Client: My target is a bacterial ATP-dependent helicase, or part of one: MILAAEKALKDTKEQIKIQQRQARLATNLDEQHEVQKQIQKLEKQQRRQRQDIFQVEDSIIEKRNALIDSLEQRLSQKTESSQLFTISWEVM

My starting antibody Fv is: VH: EVQLVESGGGLVQPGGSLRLSCAASGFTFSRYKMSWVRQAPGKGLEWVANIEPDSDLIYYLDSLKGRFTISRDNAKNSLYLQMNSLRAEDTAVYYCARVGYSDDPSLDPWGQGTLVTVSS VL: DIQMTQSPSSLSASVGDRVTITCRASQGDSSYLAWYQQKPGKAPKLLLYAASNLQSGVPSRFSGSGSGTDFTLTISSLQPEDFATYYCQQYFAYPWTFGQGTKVEIK

Predicted structure:
């Protein structure tokens, strides 16, 4: 899922590079204007694609952090239990 | 809080070089396009360069190409401007600024700026 | 390249006045225009983006309008902290360009 989105972003960037080369090769003002409009359209698409990728990344980070918090709670509970057993052993 | 802090400005002779740095904090630097904008003393604002989050696409003011190089190090949350073959007309306060990544690619926030003076 | 021309270059006004600053692009059919406020010795601050959208934390006395080539910044009731230089900036075509600035001074 995220790999396909990253490939789409890469393809959009390649199209921007192609259009930038076409702008340098344009022979008249009408052609230059049309290429610049296409670049603007592709740059807007690029921004949306980045935003979509960032939303997926944030979702993955949220899930990972929730897992880490759960594991830390379990380890803290286990450490408390182990420490209580150790204290009991030493008193006895 | 989002902060941008420029450094590396100073006095330099014509033909010299300087490297400006911009330290970013308070946001995920690696997600944002970044910009340099300059302002000559008593003058208006002039856009210098933009760099994408992954450095793949870079844009310069045409008159500065070949002399100025924008770069970034996302692991260090830092933006750079290498300025070579400096001229008197390059004298300015140089600001780094963050570019929005949504439907609003305006400049917010700006750093406090660093002064570059090119003088014999 | 798109040239941005601001009017007036400077103005004097009193606290409470309505102030209007205009910005004209040499070409364009977009509303990708920002307004910035700059006080002496300080960095610019974003006021408005996309011609009319108020940036978070900016007082509602600031408003913007326009599209295409003609844009307006309005301060409905000037306050002491609004004495500054104001810049428009287009960001739909590279190179990005700023207006020359409008200095708003106390009368």
């Amino acid at each position: 899922m995220i790999l396909a989105a990253e490939k789409a972003l890469k393809d959009t960037k390649e199209q921007i590079k192609i259009q930038q080369r076409q702008a340098r090769l344009a022979t008249n003002l009408d052609e230059q204007h049309e290429v610049q409009k296409q670049i603007q359209k592709l740059e807007k698409q690029q921004r949306r694609q980045r935003q979509d990728i960032f939303q997926v990344e944030d979702s993955i980070i949220e899930k990972r952090n929730a897992l880490i918090d759960s594991l830390e709670q379990r380890l803290s509970q286990k450490t408390e239990s182990s420490q209580l057993f150790t204290i009991s052993w030493e008193v006895m | 809080e989002v902060q941008l802090v420029e450094s590396g400005g100073g006095l330099v002779q014509p033909g010299g070089s300087l490297r400006l740095s911009c330290a970013a904090s308070g946001f995920t630097f690696s997600r944002y396009k970044m910009s340099w904008v300059r302002q000559a003393p008593g003058k208006g604002l002039e856009w210098v360069a933009n760099i994408e989050p992954d450095s793949d696409l870079i844009y310069y003011l045409d008159s500065l190409k070949g002399r100025f190089t924008i770069s970034r190090d996302n692991a260090k949350n830092s933006l750079y401007l290498q300025m070579n073959s400096l001229r008197a007309e390059d004298t300015a306060v140089y600001y780094c600024a963050r570019v929005g990544y949504s439907d609003d690619p305006s400049l917010d926030p700006w750093g406090q700026g660093t002064l570059v003076t090119v003088s014999s | 390249d798109i040239q941005m021309t601001q009017s007036p270059s400077s103005l004097s006004a009193s606290v409470g006045d309505r102030v209007t600053i205009t910005c004209r692009a040499s070409q364009g059919d977009s509303s990708y225009l920002a307004w910035y406020q700059q006080k002496p010795g300080k960095a610019p601050k974003l006021l408005l983006y996309a011609a009319s959208n108020l940036q978070s934390g900016v007082p509602s006395r600031f408003s913007g309008s326009g599209s295409g080539t003609d844009f307006t910044l309005t301060i409905s009731s000037l306050q002491p902290e609004d004495f500054a230089t104001y810049y428009c900036q287009q960001y739909f075509a590279y190179p990005w360009t700023f207006g020359q600035g409008t200095k708003v001074e106390i009368k």

What does the site look like?

Consultant: It is helical and largely basic. H:Glu52, H:Asp54 and H:Asp56 pair with Lys13, Lys17 and Arg50 between them, while H:Arg31 pairs with Glu57 and Asp58 and rests on Phe54. Prefixes mark the antibody's heavy and light chains, each numbered sequentially; unprefixed residues are the target's. All structures and binding effects here are predicted, not measured.

Client: True or false: swapping H:Tyr101 to Ile, H:Ser102 to Ala and H:Pro105 to Thr favors binding.

Consultant: False; predicted binding is about the same. H:Ile101 still covers Phe54 but leaves Gln51, and the other two positions release Arg47. H:Leu57 gains packing on Lys13, perhaps compensating. The start remains the incumbent, our best so far.

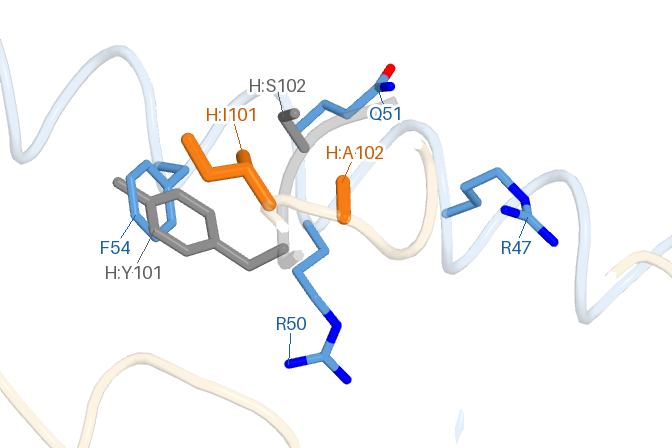
H:Tyr101 to Ile and H:Ser102 to Ala near Arg47, Gln51 and Phe54, with the old binder laid onto the new pose (old side chains gray, new orange, target blue). Only one of the repeated predictions is pictured each time, with dashes for its possible hydrogen bonds; the text goes by what most predictions agree on, which may be fewer bonds.

Client: How do H:Leu57 to Gly, H:Tyr101 to Val and H:Pro105 to Ser look?

Consultant: Poor; predicted binding deteriorates, and the mutant's placement is uncertain. All three reduce nonpolar surface, plausibly thinning the packing on Ile16, Lys17, Phe54 and Arg47.

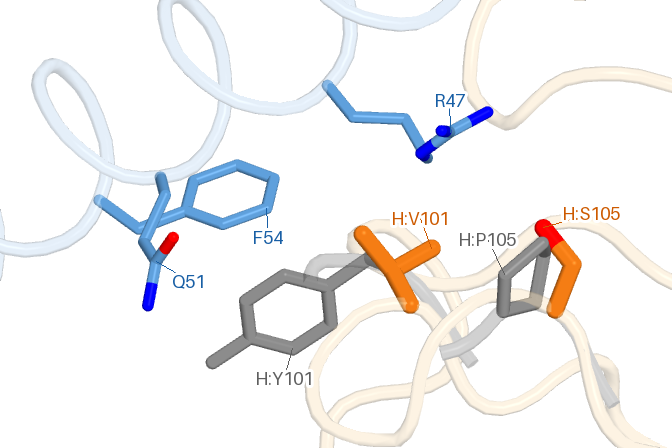
H:Tyr101 to Val and H:Pro105 to Ser, overlaid on the incumbent's pose near Arg47, Gln51 and Phe54.

Client: Does a mutant with H:Glu52 to Asp and H:Tyr101 to Ile bind more tightly?

Consultant: Yes, as modelled, and it becomes the incumbent. The shorter acid keeps the Arg50 salt bridge but gives up Lys13 and Gln46. H:Ile101 holds Phe54, H:Lys33 gains a bridge to Glu43, and H:Leu57 packs on Lys13. The loops may settle better this way.

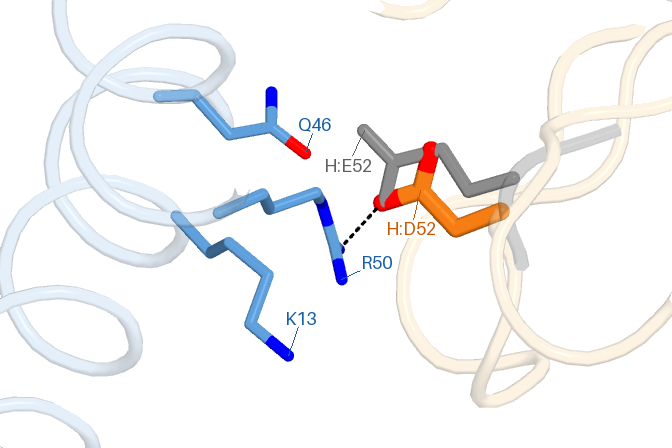
H:Glu52 to Asp, with Lys13, Gln46 and Arg50.

Client: True or false: H:Arg31 to Gly, H:Tyr59 to Ile and H:Ser102 to Tyr improve on that.

Consultant: False; predicted binding is far weaker, with no reliable pose. Glycine cannot bridge to Glu57 and Asp58, and isoleucine lacks the hydroxyl that bonds to Glu43. Either loss, or the added bulk at H:102, could be responsible.

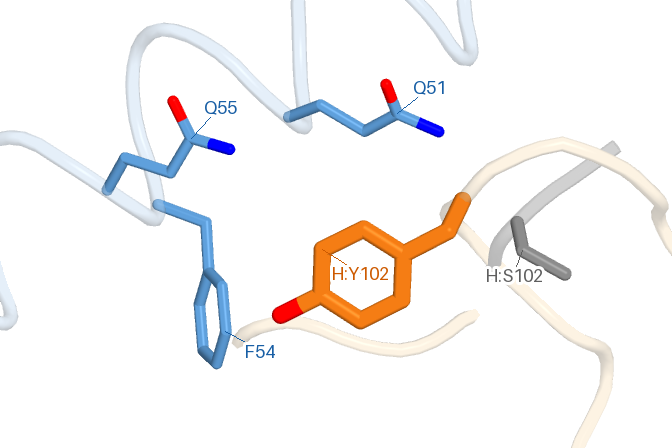
H:Ser102 to Tyr, with Gln51, Phe54 and Gln55.

Client: How about H:Asp56 to Tyr, H:Tyr59 to His and H:Ile101 to Tyr?

Consultant: Very poor; computed binding drops sharply, and the docking is doubtful. Tyrosine cannot replace H:Asp56's salt bridges to Lys13 and Lys17, and the shorter histidine may not reach Glu43.

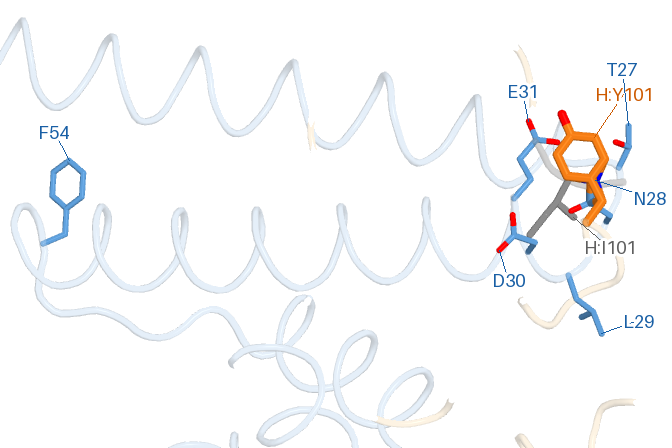
H:Ile101 to Tyr, with Phe54 and the stretch from Thr27 to Glu31.

Client: Is binding tighter with H:Asp52 to Ile and L:Phe92 to Met?

Consultant: No, it is predicted to be much weaker, with no dependable structure. A greasy side chain replaces Arg50's acidic partner, and the ring lying against Gln40 goes too. I cannot separate the two effects.

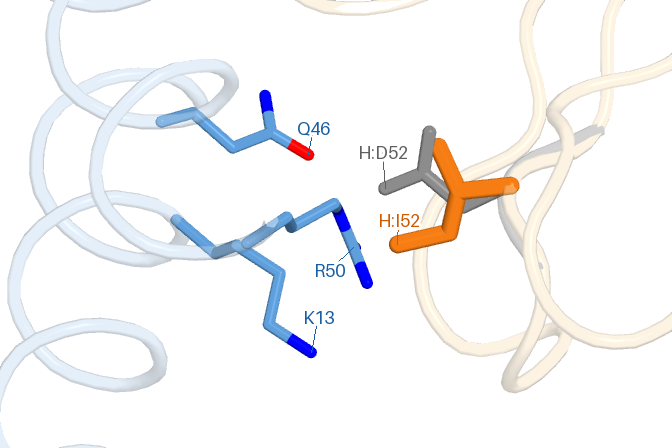
H:Asp52 to Ile, overlaid on the incumbent's pose near Lys13, Gln46 and Arg50.

Client: True or false: H:Ser102 to Ala, L:Tyr91 to Glu and L:Tyr94 to Asn help.

Consultant: False; modelled binding hardly changes, so the incumbent stays. The hydrogen bond from H:102 to Arg47 uses the backbone, so alanine keeps it. Both tyrosines only graze the target, which may explain the tolerance, although the H:Lys33 bridge to Glu43 and L:Tyr32's packing on Gln40 disappear.

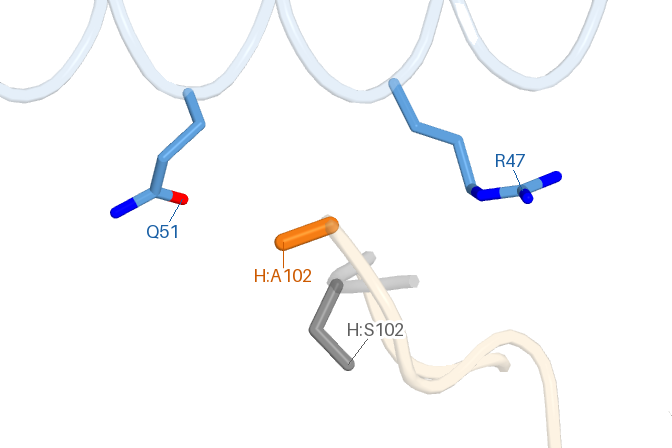
H:Ser102 to Ala, with Arg47 and Gln51.

Client: What is the outlook for H:Asp52 to Asn, H:Ile101 to Tyr and H:Asp103 to Glu?

Consultant: Bad; predicted binding falls steeply, and no pose is convincing. Asparagine keeps aspartate's shape but not its charge, so I suspect the lost Arg50 bridge. H:Asp103 only brushes Lys44 and Arg47, though lengthening it could also contribute.

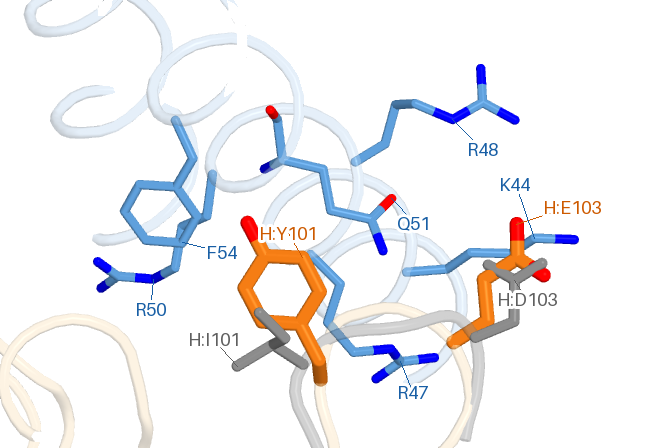
H:Ile101 to Tyr and H:Asp103 to Glu, overlaid on the incumbent's pose near Lys44, Arg47, Gln51 and Phe54.

Client: Does the mutant with H:Ile101 to Tyr and L:Tyr91 to Asn bind more tightly?

Consultant: No, predicted binding is essentially unchanged, and neither swap is kept. H:Tyr101 covers Phe54 and regains Gln51, while L:91 loses only a glancing touch on Gln40. Since either H:101 residue serves here, the earlier gain probably owes more to H:Asp52.

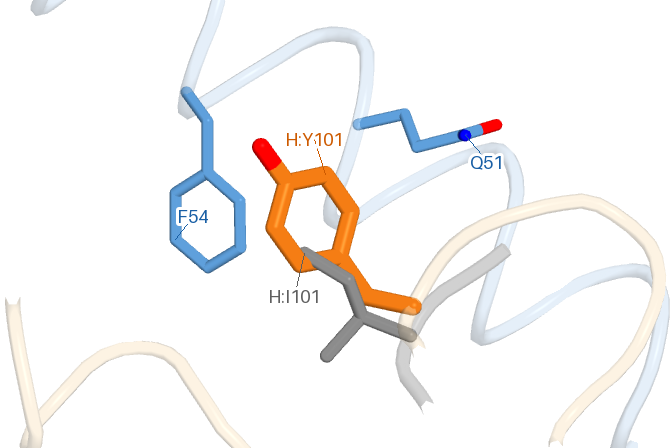
H:Ile101 to Tyr, with Gln51 and Phe54.

Client: True or false: H:Asp52 to Tyr, L:Phe92 to Glu and L:Ala93 to Gln favor binding.

Consultant: False; the prediction is far worse, with the placement unresolved. Again Arg50 loses its acidic partner, and polar side chains replace those packed against Gln40 and Gln36.

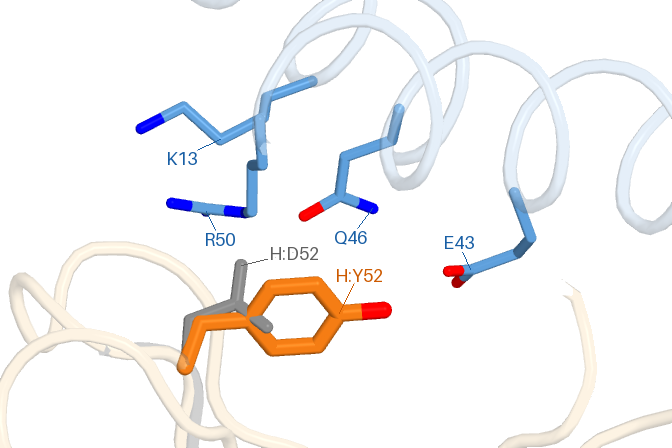
H:Asp52 to Tyr, overlaid on the incumbent's pose near Lys13, Glu43, Gln46 and Arg50.

Client: How do H:Lys33 to Trp, H:Val99 to Glu and H:Pro105 to Glu look?

Consultant: Very poor; expected binding falls sharply, without a trustworthy pose. Tryptophan cannot form the Glu43 bridge, proline's packing on Arg47 goes, and H:99, with no lasting target contact, gains a charge. Adding acids near a basic site is apparently not enough.

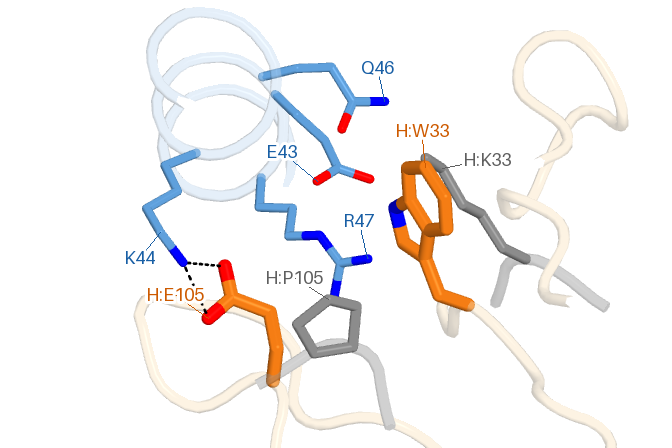
H:Lys33 to Trp and H:Pro105 to Glu, with Glu43, Lys44, Gln46 and Arg47.

Client: Is binding tighter with H:Ser102 to Ala, H:Pro105 to Thr and L:Tyr91 to Asn?

Consultant: Yes, much tighter by prediction, making this the incumbent. The pose shifts: H:Ala102's backbone bonds to Gln51 instead of Arg47, H:Thr105 keeps the packing on Arg47, and L:Asn91 grazes it. H:Arg31 adds hydrogen bonds to Arg50 and Phe54, and H:Tyr32 packs on Phe54. H:Lys33 loses Glu43, and H:Asp52 trades Arg50 for Lys13. Each swap appears in an earlier neutral mutant, so the gain seems to depend on the combination.

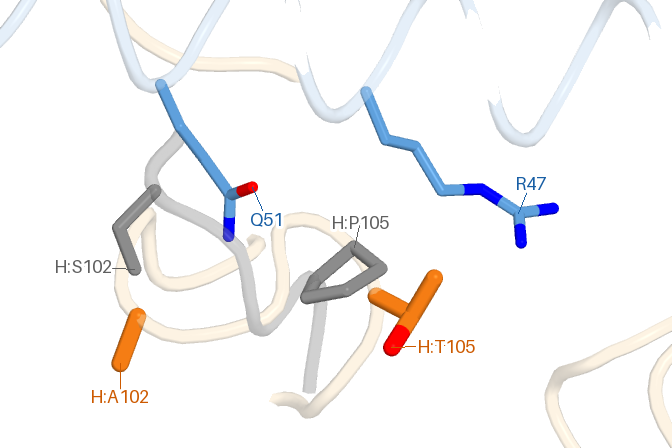
H:Ser102 to Ala and H:Pro105 to Thr near Arg47 and Gln51, with the old binder laid onto the new pose.

Client: True or false: H:Lys33 to Tyr, H:Ile101 to Tyr and L:Trp96 to Tyr strengthen binding further.

Consultant: False; modelled binding is far weaker. That is despite removing a positive charge beside Arg47 and Arg50, and adding hydrogen bonds from H:Tyr101 to Asp58 and L:Tyr96 to Arg47. However, H:101 loses Arg50 and Gln51, and H:Arg31 loses its bond to Phe54's backbone. The shifted pose may suit isoleucine better, though no mutant isolates that.

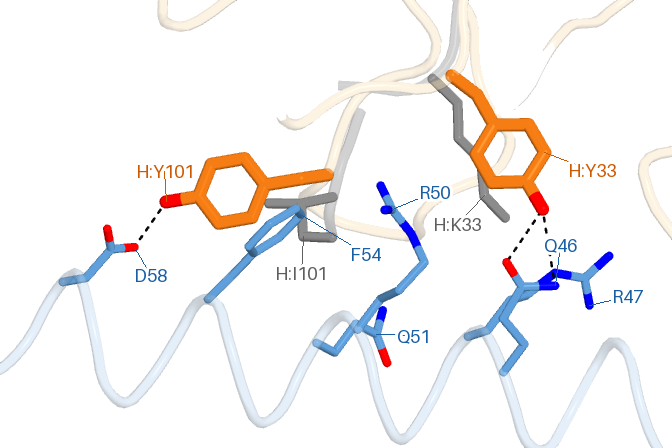
H:Lys33 to Tyr and H:Ile101 to Tyr, with Gln46, Arg47, Arg50, Gln51, Phe54 and Asp58.

Client: How about H:Pro53 to Phe, H:Asp56 to Glu and L:Tyr32 to Arg?

Consultant: Very poor; predicted binding is much weaker and the geometry uncertain. Phenylalanine may crowd Arg50 where proline fits, glutamate changes the reach to Lys13, and arginine puts positive charge where tyrosine lies against Lys44 and Arg47.

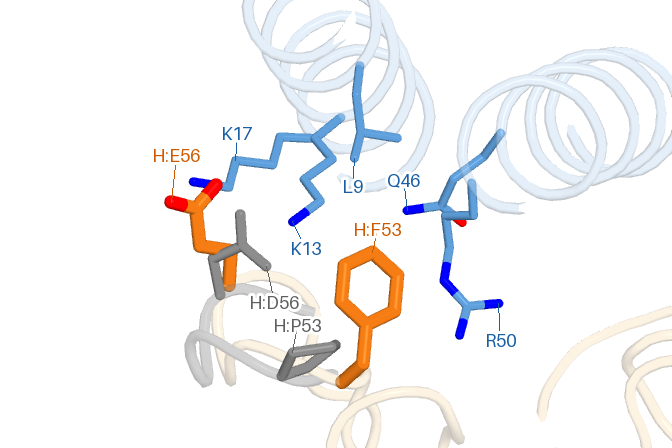
H:Asp56 to Glu and H:Pro53 to Phe, with Leu9, Lys13, Lys17, Gln46 and Arg50.

Client: Does the mutant with H:Asp104 to Asn, L:Asn91 to Lys and L:Phe92 to Leu bind more tightly?

Consultant: No, far more weakly as computed, with no settled pose. Asparagine cannot keep H:Asp104's salt bridge to Arg50, lysine may repel Arg47, and leucine removes the ring against Gln40.

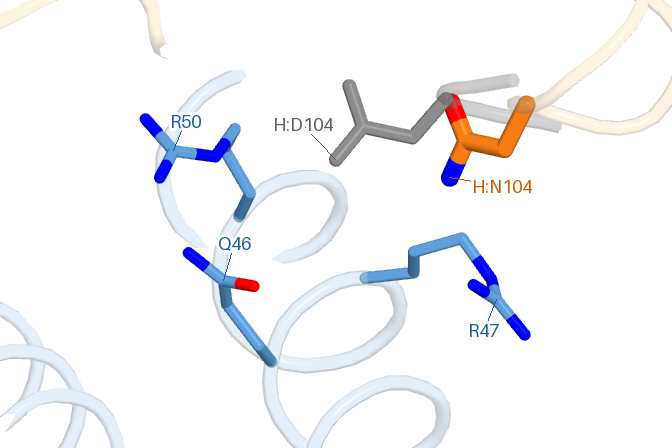
H:Asp104 to Asn, with Gln46, Arg47 and Arg50.

Client: Which design is best overall?

Consultant: The incumbent, with H:Asp52, H:Ile101, H:Ala102, H:Thr105 and L:Asn91. It is predicted to bind far better than the start, through a confidently modelled interface: VH: EVQLVESGGGLVQPGGSLRLSCAASGFTFSRYKMSWVRQAPGKGLEWVANIDPDSDLIYYLDSLKGRFTISRDNAKNSLYLQMNSLRAEDTAVYYCARVGIADDTSLDPWGQGTLVTVSS VL: DIQMTQSPSSLSASVGDRVTITCRASQGDSSYLAWYQQKPGKAPKLLLYAASNLQSGVPSRFSGSGSGTDFTLTISSLQPEDFATYYCQQNFAYPWTFGQGTKVEIK

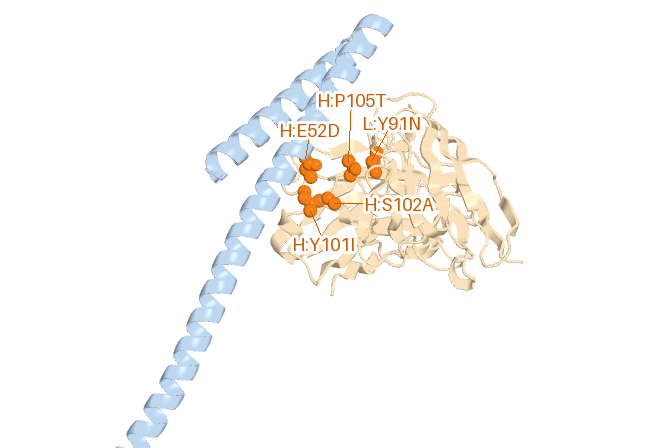
The final complex, with the target pale blue, the binder pale orange and the changed side chains as orange spheres.

Client: So what does this target want?

Consultant: The predictions favor short acids at H:52, H:54 and H:56 around Lys13, and at H:104 against Arg50. They favor arginine at H:31 for Glu57 and Asp58, and tyrosine at H:59 for Glu43. Packing comes from H:Leu57 on Ile16 and Lys17, H:Ile101 and H:Tyr32 on Phe54, and the rings of L:Tyr32 and L:Phe92 on Arg47 and Gln40 respectively. Compact residues suit H:53, H:102 and H:105.

They disfavor mutants that neutralize those acids, put aromatics at H:33 or H:53, or add light-chain positive charge near Arg47. Since swaps always come in groups, each single-position preference remains an inference.